The target is a DUF736 domain-containing protein from Acetobacter.

Target sequence: MPRYQATLTRNQAGRYQGTVTDQHTGNQIEFPDCSKERKAGRWIVSGKSTTPSLPEWFLEMRSMGDGLFEITATEDRNFLIRFPECEPDEIDGQSGIIGWADDVQLIAARKERAA

Starting nanobody, numbered sequentially along the chain: EVQLLESGGGEVQPGGSLRLSCAASGFTFSLYDMSWYRQAPGKQREWVSTIMADGSTYYAESVKGRFTISRDNAKNTLYLQMSSLRAEDTAVYYCAALNPFFSDTPSPPPDDFDYWGQGTLVTVKP

Modelled complex:
Amino acid sequence: MPRYQATLTRNQAGRYQGTVTDQHTGNQIEFPDCSKERKAGRWIVSGKSTTPSLPEWFLEMRSMGDGLFEITATEDRNFLIRFPECEPDEIDGQSGIIGWADDVQLIAARKERAA
Amino acid sequence: EVQLLESGGGEVQPGGSLRLSCAASGFTFSLYDMSWYRQAPGKQREWVSTIMADGSTYYAESVKGRFTISRDNAKNTLYLQMSSLRAEDTAVYYCAALNPFFSDTPSPPPDDFDYWGQGTLVTVKP
């Protein structure tokens, strides 16, 4: 079972929300107010986390043109979780996107080595 | 690897009937809203009909009562049954797919669709 799960859903009011779940611990990062845009022939949905006990994360989903989607979750300058082959699904009777990831990447270490 | 392939176009007399098909592959067909558009020579592509993933159907006013949209999720196929055809129905007919996650309307602008077929020509003879 992959460690991380990302979901994006659209509620009946047409608003978007996302969740990244650490499936080992059950801890969640919530993105309760995401927005969509159409850019360069792709759908993009993005938003910021509002979980009070955690640093701010940024979620972005984009369509990849092959029936699949990519989701990234980044914490400022430190961490990146990539969900590379997210699929459409029905979540709680609503349209959604779901993906899985095994690892988190450390962003800061890459910048130090590039110098 | 996503494909939408229309078929069933041809020449027909006024008042005649045709059935168009659109075979889909490379995505989870049952989760998508499916639409027919058409484009007559010298005109903009116009919306004809939509069948949503939940089975709800919608029609442009100009085709209500004459056209019936349907889908067979087991065969990954979209259909358009056309009857009482008129000269103004002459056009290239396109199928298109949009994930309802992004849809605000039964008749989205063409640029919103994720996938398009290459089209099939319907000619209604004078």

All structures and binding changes here are computed predictions, not measurements.

The first candidate is G26N/L31W/F101N. In the nanobody, Gly26 grazes target Asp66 and Leu31 rests on target Pro88. Phe101, in CDR3, nestles among target Leu8, Thr9, Arg10, Tyr16, Ser95, Gly96 and Ile97. The model says these mutations greatly weaken the interface. No reliable pose emerges; losing the phenyl ring is a plausible cause, though its effect is not isolated.

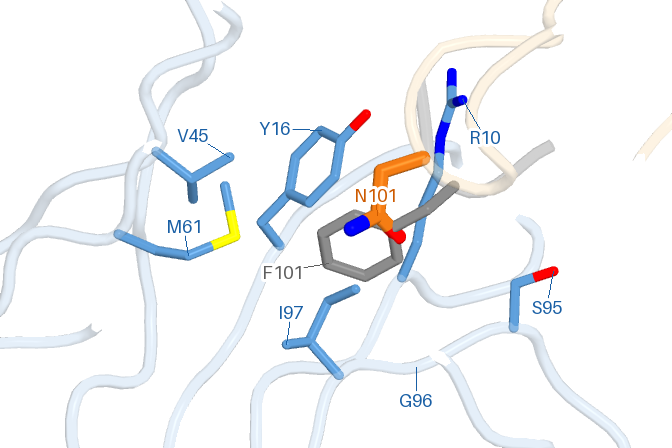
F101N overlaid on the earlier pose near target Arg10, Tyr16 and Ile97, with the old side chain gray, the new orange and target residues blue. These views use one predicted model apiece and draw its polar contacts as dashes; only those that persist from model to model count as bonds in the text.

G26I/F102L changes the same glycine along with Phe102, which lies against target Trp43, Met61 and Phe69. Introducing the pair brings a steep decline in predicted binding. The model cannot place this nanobody with confidence, perhaps because leucine covers that hydrophobic patch less well than a ring.

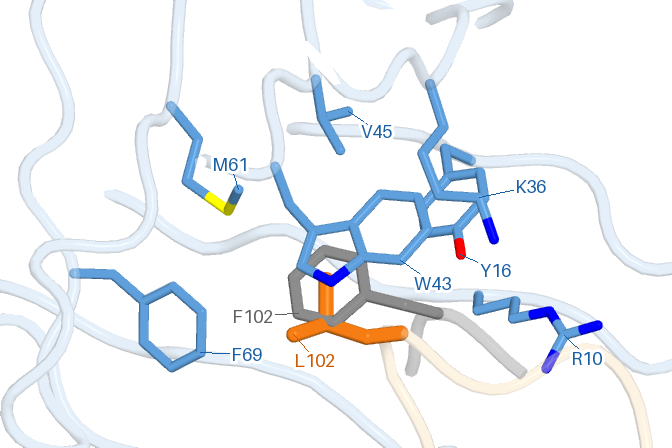
F102L beside target Trp43, Met61 and Phe69.

Y32Q/F101W replaces Tyr32, which brushes target Gly67 and Pro88, and enlarges the ring beside target Tyr16. The computed verdict is sharply reduced binding, with no dependable pose. Tryptophan may be too bulky for the site, although Y32Q could also contribute.

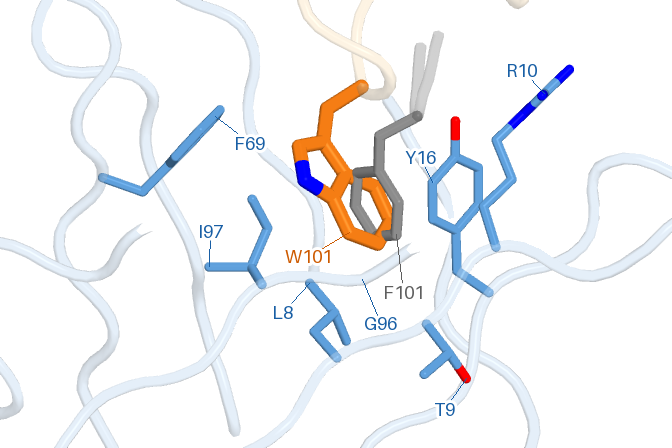
F101W among target Leu8, Arg10, Tyr16 and Ile97.

L31I/D112R alters the leucine on target Pro88 and Asp112, which touches target Trp43 and hydrogen-bonds to it through the backbone. By the model's reckoning, this is a weaker binder than the starting design. Both new residues keep their packing partners, but the hydrogen bond disappears, which may explain the decline.

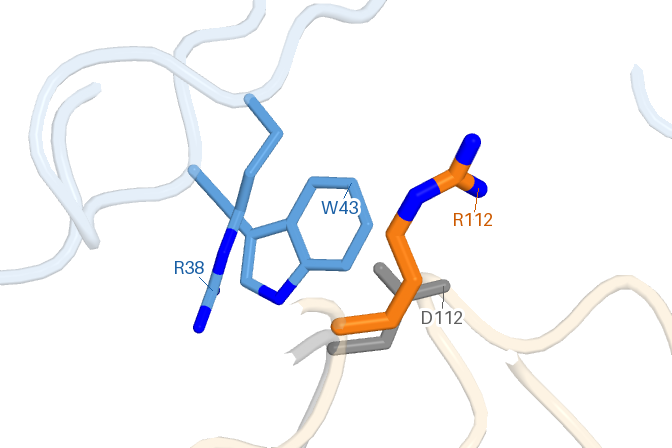
D112R beside target Arg38 and Trp43.

P100N/F101E/D111I changes Pro100, which skims target Arg10 and Ser95, the neighboring Phe101, and Asp111, whose backbone bonds to target Arg38. In simulations of the complex, it binds far less favorably than the starting design. Its pose is uncertain, but burying a carboxylate in place of a phenyl ring would probably be costly.

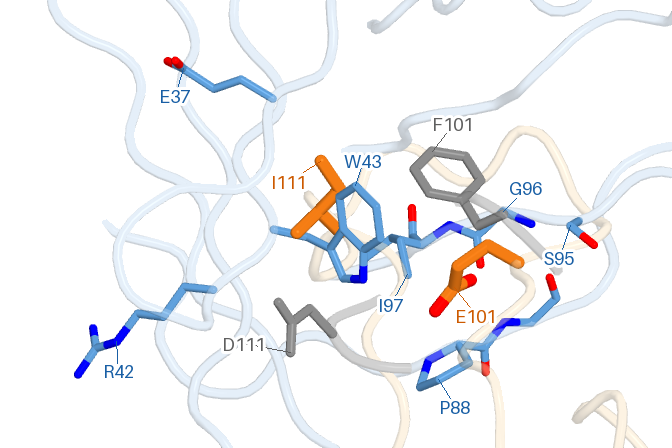
F101E/D111I overlaid on the earlier pose, with target Trp43, Ser95 and Ile97.

F102V alone shortens the side chain that meets target Trp43, Met61 and Phe69. This candidate is expected to bind much less tightly than the starting design. Valine keeps the backbone bond to target Lys36 but no longer reaches Met61. Nearby contacts shift too: nanobody Asp111 loses its bond to target Arg38, while Asp112 gains a salt bridge there. As a single mutation, it suggests that the patch needs the reach of phenylalanine.

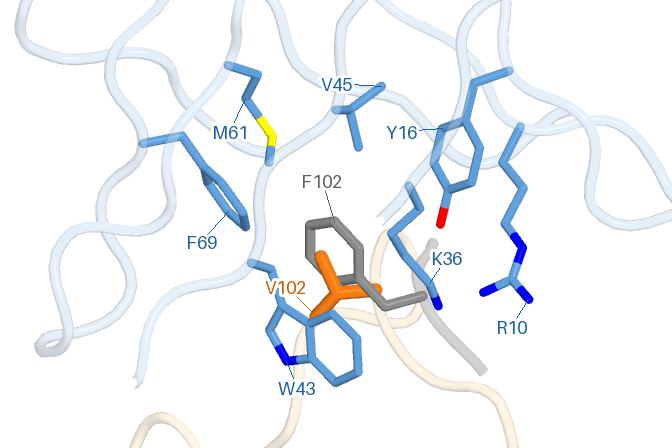
F102V with target Lys36, Trp43, Met61 and Phe69.

F113M/D114M replaces Phe113, whose backbone bonds to target Arg38, and Asp114, which forms a salt bridge with that arginine and a hydrogen bond with target Trp43. The model says the pair strengthens the interface, making this the best design so far. Met113 keeps the backbone bond, Met114 settles against target Trp43 and Phe69, and nanobody Tyr115 gains contact with target Gly65. Covering aromatic surface may be worth more here than polar bonds, for which water competes.

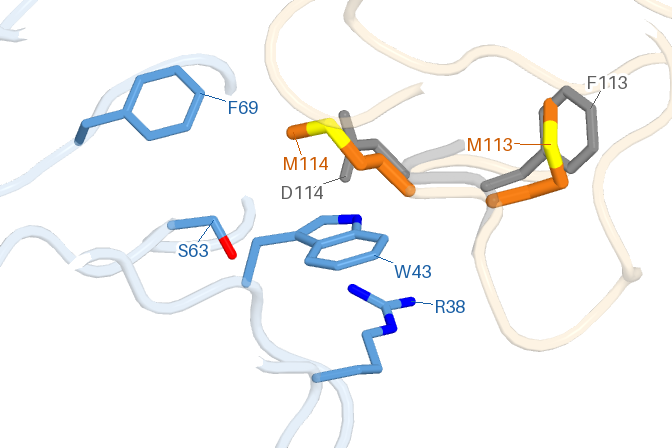
F113M/D114M near target Arg38, Trp43 and Phe69.

On this new background, F101G/S103F removes the ring beside target Tyr16 and enlarges Ser103, whose backbone bonds to target Arg10. The result is a large decline in predicted binding, with no trustworthy pose. Glycine probably leaves the ring's site empty and loosens the loop.

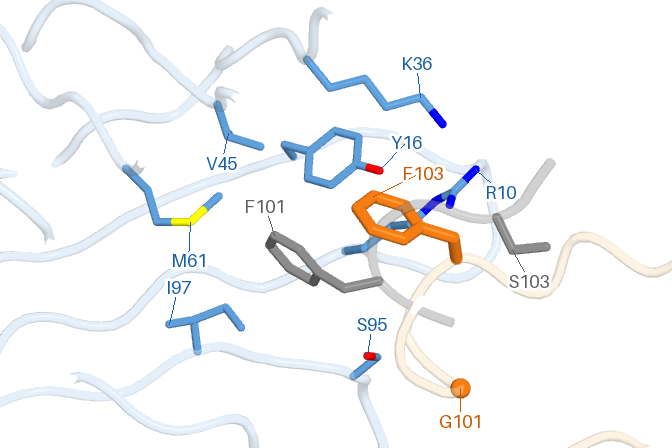
F101G/S103F overlaid on the earlier pose, with target Arg10, Tyr16 and Lys36.

F102V/M114L changes two residues that both touch target Trp43 and Phe69. The model's verdict is greatly reduced binding, and the complex has no settled arrangement. Since F102V is damaging alone, this says little about leucine at 114.

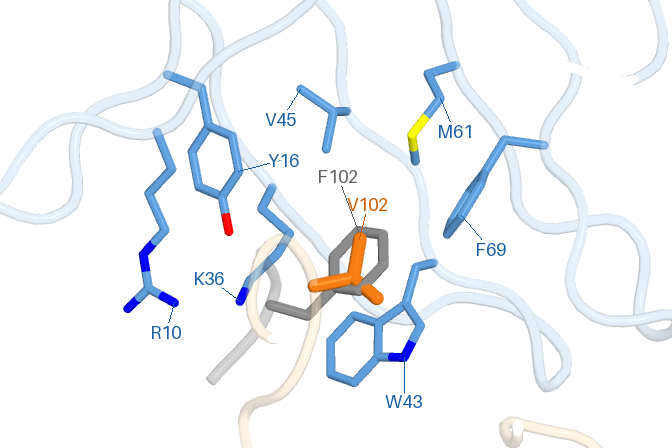
F102V facing target Trp43, Val45 and Phe69.

F102Q/D111E/D112Y puts an amide at the hydrophobic patch and replaces the aspartates whose backbones bond to target Arg38 and Trp43. By the model's reckoning, it is a far weaker binder than the best design so far. No contacts can be assigned confidently, but polar glutamine seems a poor substitute for the ring.

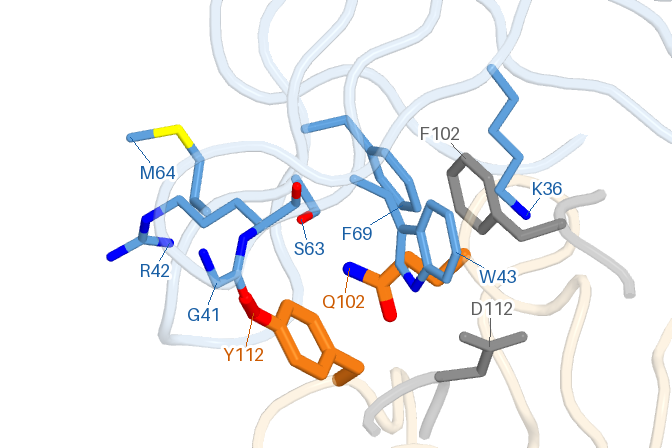
F102Q/D112Y with target Lys36, Trp43 and Phe69.

F101Q/S103I/Y115Q alters two residues that bond to target Arg10, plus Tyr115, which touches target Gly65 and bonds to the Gly67 backbone. In simulations, it binds much less favorably than the best design so far. The pose is unresolved, and the loss of Phe101 is again a likely contributor.

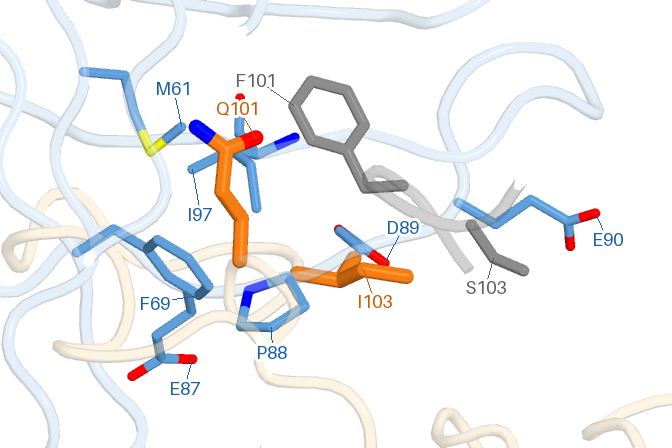
F101Q/S103I overlaid on the earlier pose, with target Met61, Pro88 and Ile97.

D104K/M113Y reverses the charge of Asp104, which forms salt bridges with target Arg10 and Lys36, and replaces the methionine whose backbone bonds to target Arg38. It is expected to bind far less tightly than the best design so far. No convincing pose is found; repulsion between lysine and the two basic partners of Asp104 is a reasonable inference.

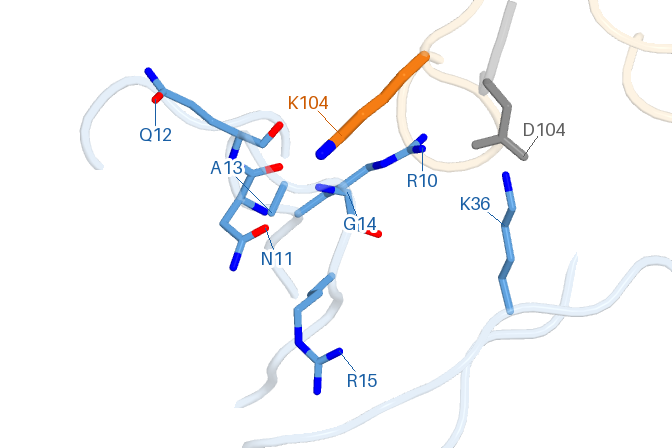
D104K overlaid on the earlier pose, near target Arg10 and Lys36.

P100S replaces a proline whose backbone, in the current design, bonds to target Arg10. The model says it strengthens the interface, so it is carried forward with the two methionines. Ser100 hydrogen-bonds to target Ser95 instead. The gain may come from that bond or from release of proline's backbone constraint.

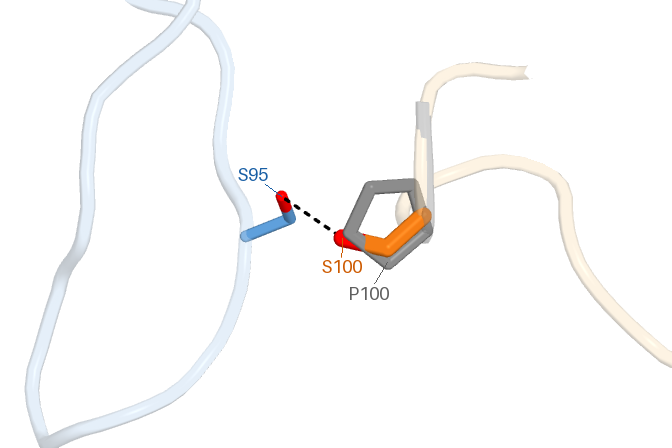
P100S beside target Ser95.

D112Y/M114V changes two residues lying against target Trp43, the methionine also reaching Phe69. Introducing them gives a steep fall in computed binding. Tyr112 leans on target Arg38 and Trp43 but lacks the backbone bond, Val114 only grazes target Gly67, and nanobody Asp104 loses its bridge to target Arg10. Valine appears too short to do methionine's job.

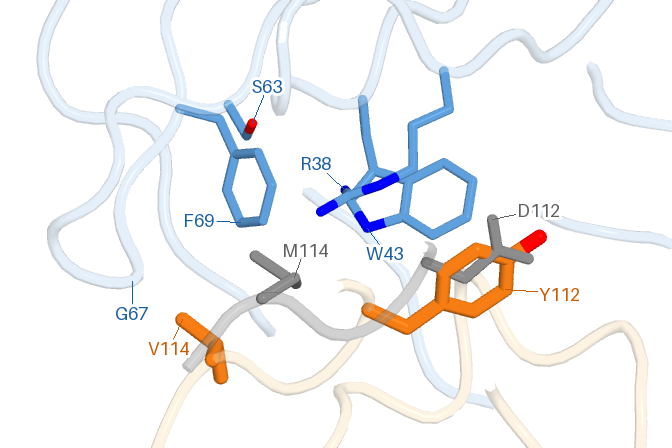
D112Y/M114V with target Arg38, Trp43, Gly67 and Phe69.

L98I/M114D alters Leu98, another neighbor of target Trp43, and returns the methionine on Trp43 and Phe69 to aspartate. The predicted verdict is much reduced binding. Ile98 still touches Trp43 and Asp114 regains its polar bonds, but the packing at 114 is gone, as are the backbone bonds from nanobody residues 112 and 113. This fits a preference for methionine, although L98I may share the blame.

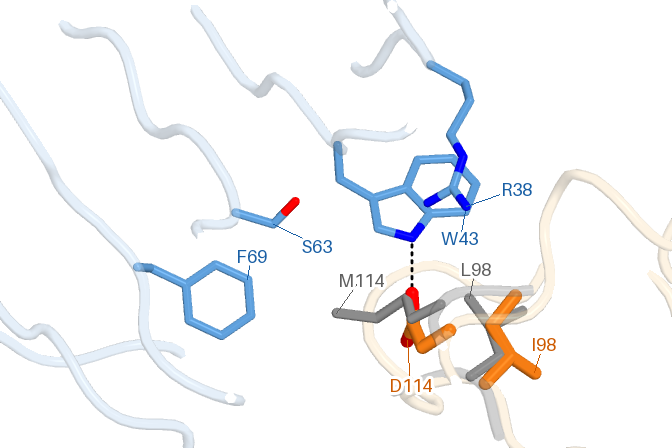
L98I/M114D near target Arg38, Trp43 and Phe69.

F102M/D112M/M114L replaces three residues around target Trp43. By the model's reckoning, it is a much weaker binder than the best design so far. Its placement is unreliable, but the result suggests that hydrophobicity without the matching shape is insufficient.

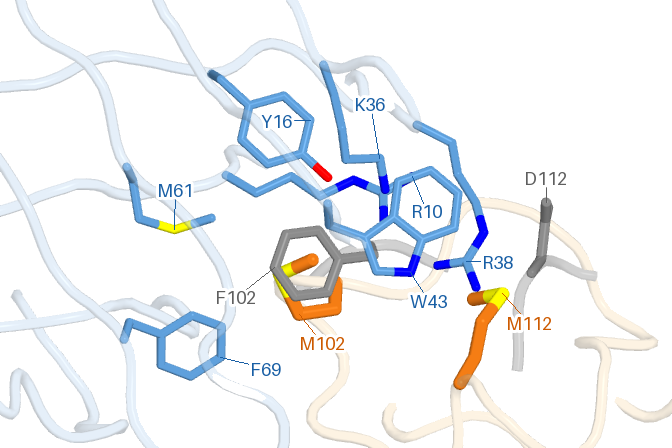
F102M/D112M with target Arg38, Trp43 and Met61.

F102Y/Y115N adds a hydroxyl to the ring on target Trp43, Met61 and Phe69, and replaces the tyrosine bonded to target Gly67. In simulations, it binds far less favorably than the best design so far. With no credible pose, a poorly accommodated hydroxyl and the loss of Tyr115 both remain possible causes.

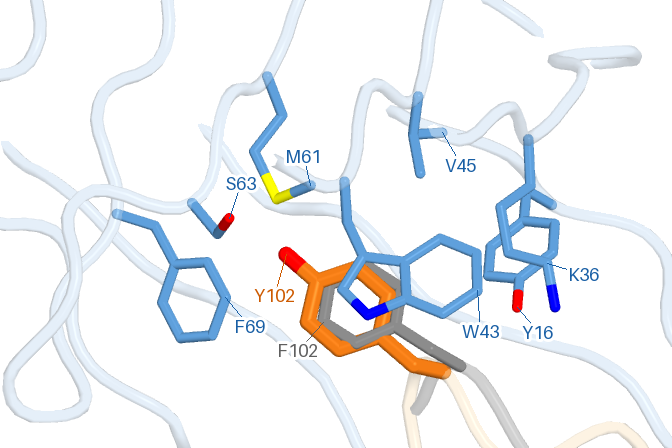
F102Y among target Trp43, Val45, Met61 and Phe69.

L31T/N99E/S100K changes Leu31, now against target Pro88 and Asp89; Asn99, which brushes target Pro88 and Ser95; and Ser100, bonded to target Ser95. It is expected to bind more tightly than the best design so far, and is kept. Thr31 only skims Pro88, while Glu99 rests against it and Lys100 lies along Ser95. Nanobody Phe101 and Phe102 gain packing with target Met61 and Lys36, respectively. The longer side chains may seat the loop better, though no single mutation can be credited.

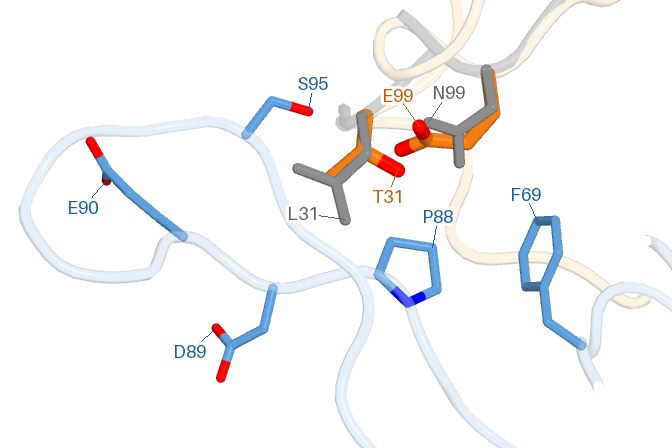
L31T/N99E near target Pro88, Asp89 and Ser95.

The best design overall thus carries L31T/N99E/P100K/F113M/D114M. It is predicted to bind far better than the starting nanobody, with a confidently modelled interface.

Final sequence: EVQLLESGGGEVQPGGSLRLSCAASGFTFSTYDMSWYRQAPGKQREWVSTIMADGSTYYAESVKGRFTISRDNAKNTLYLQMSSLRAEDTAVYYCAALEKFFSDTPSPPPDDMMYWGQGTLVTVKP

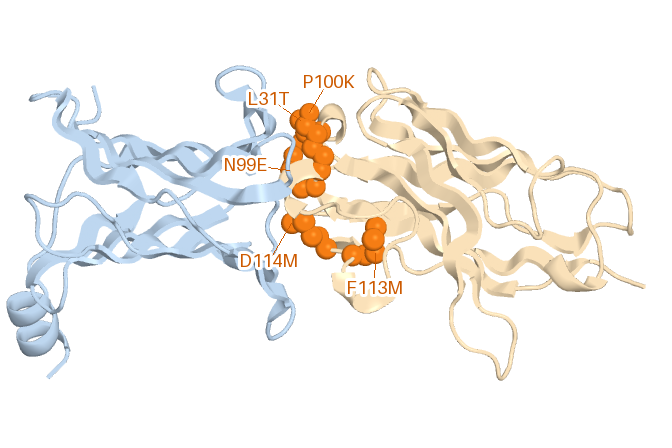
The whole final complex, with the target pale blue, the nanobody pale orange and side chains that differ from the start as orange spheres.

The predictions favor an interface carried by CDR3, with phenylalanine at both 101 and 102. The first ring sits among target Arg10, Tyr16 and Ile97, and the second against target Trp43, Met61 and Phe69. Every candidate that replaces either ring fares far worse, even with another aromatic, although only F102V is tested alone.

Around these anchors, the model favors aspartate at 104, facing target Arg10 and Lys36, and a long, flexible, nonpolar methionine at 114, reaching target Trp43 and Phe69. Nanobody residues 111 to 113 are best left able to make backbone bonds to target Arg38 and Trp43, with Leu98 and Tyr115 retained alongside. Position 100 offers more freedom: serine improves on proline, and lysine serves well together with Glu99 and Thr31. The changes to avoid, on these predictions, are replacing either phenylalanine, placing a positive charge at 104, shortening residue 114 and disturbing the backbone bond at 112.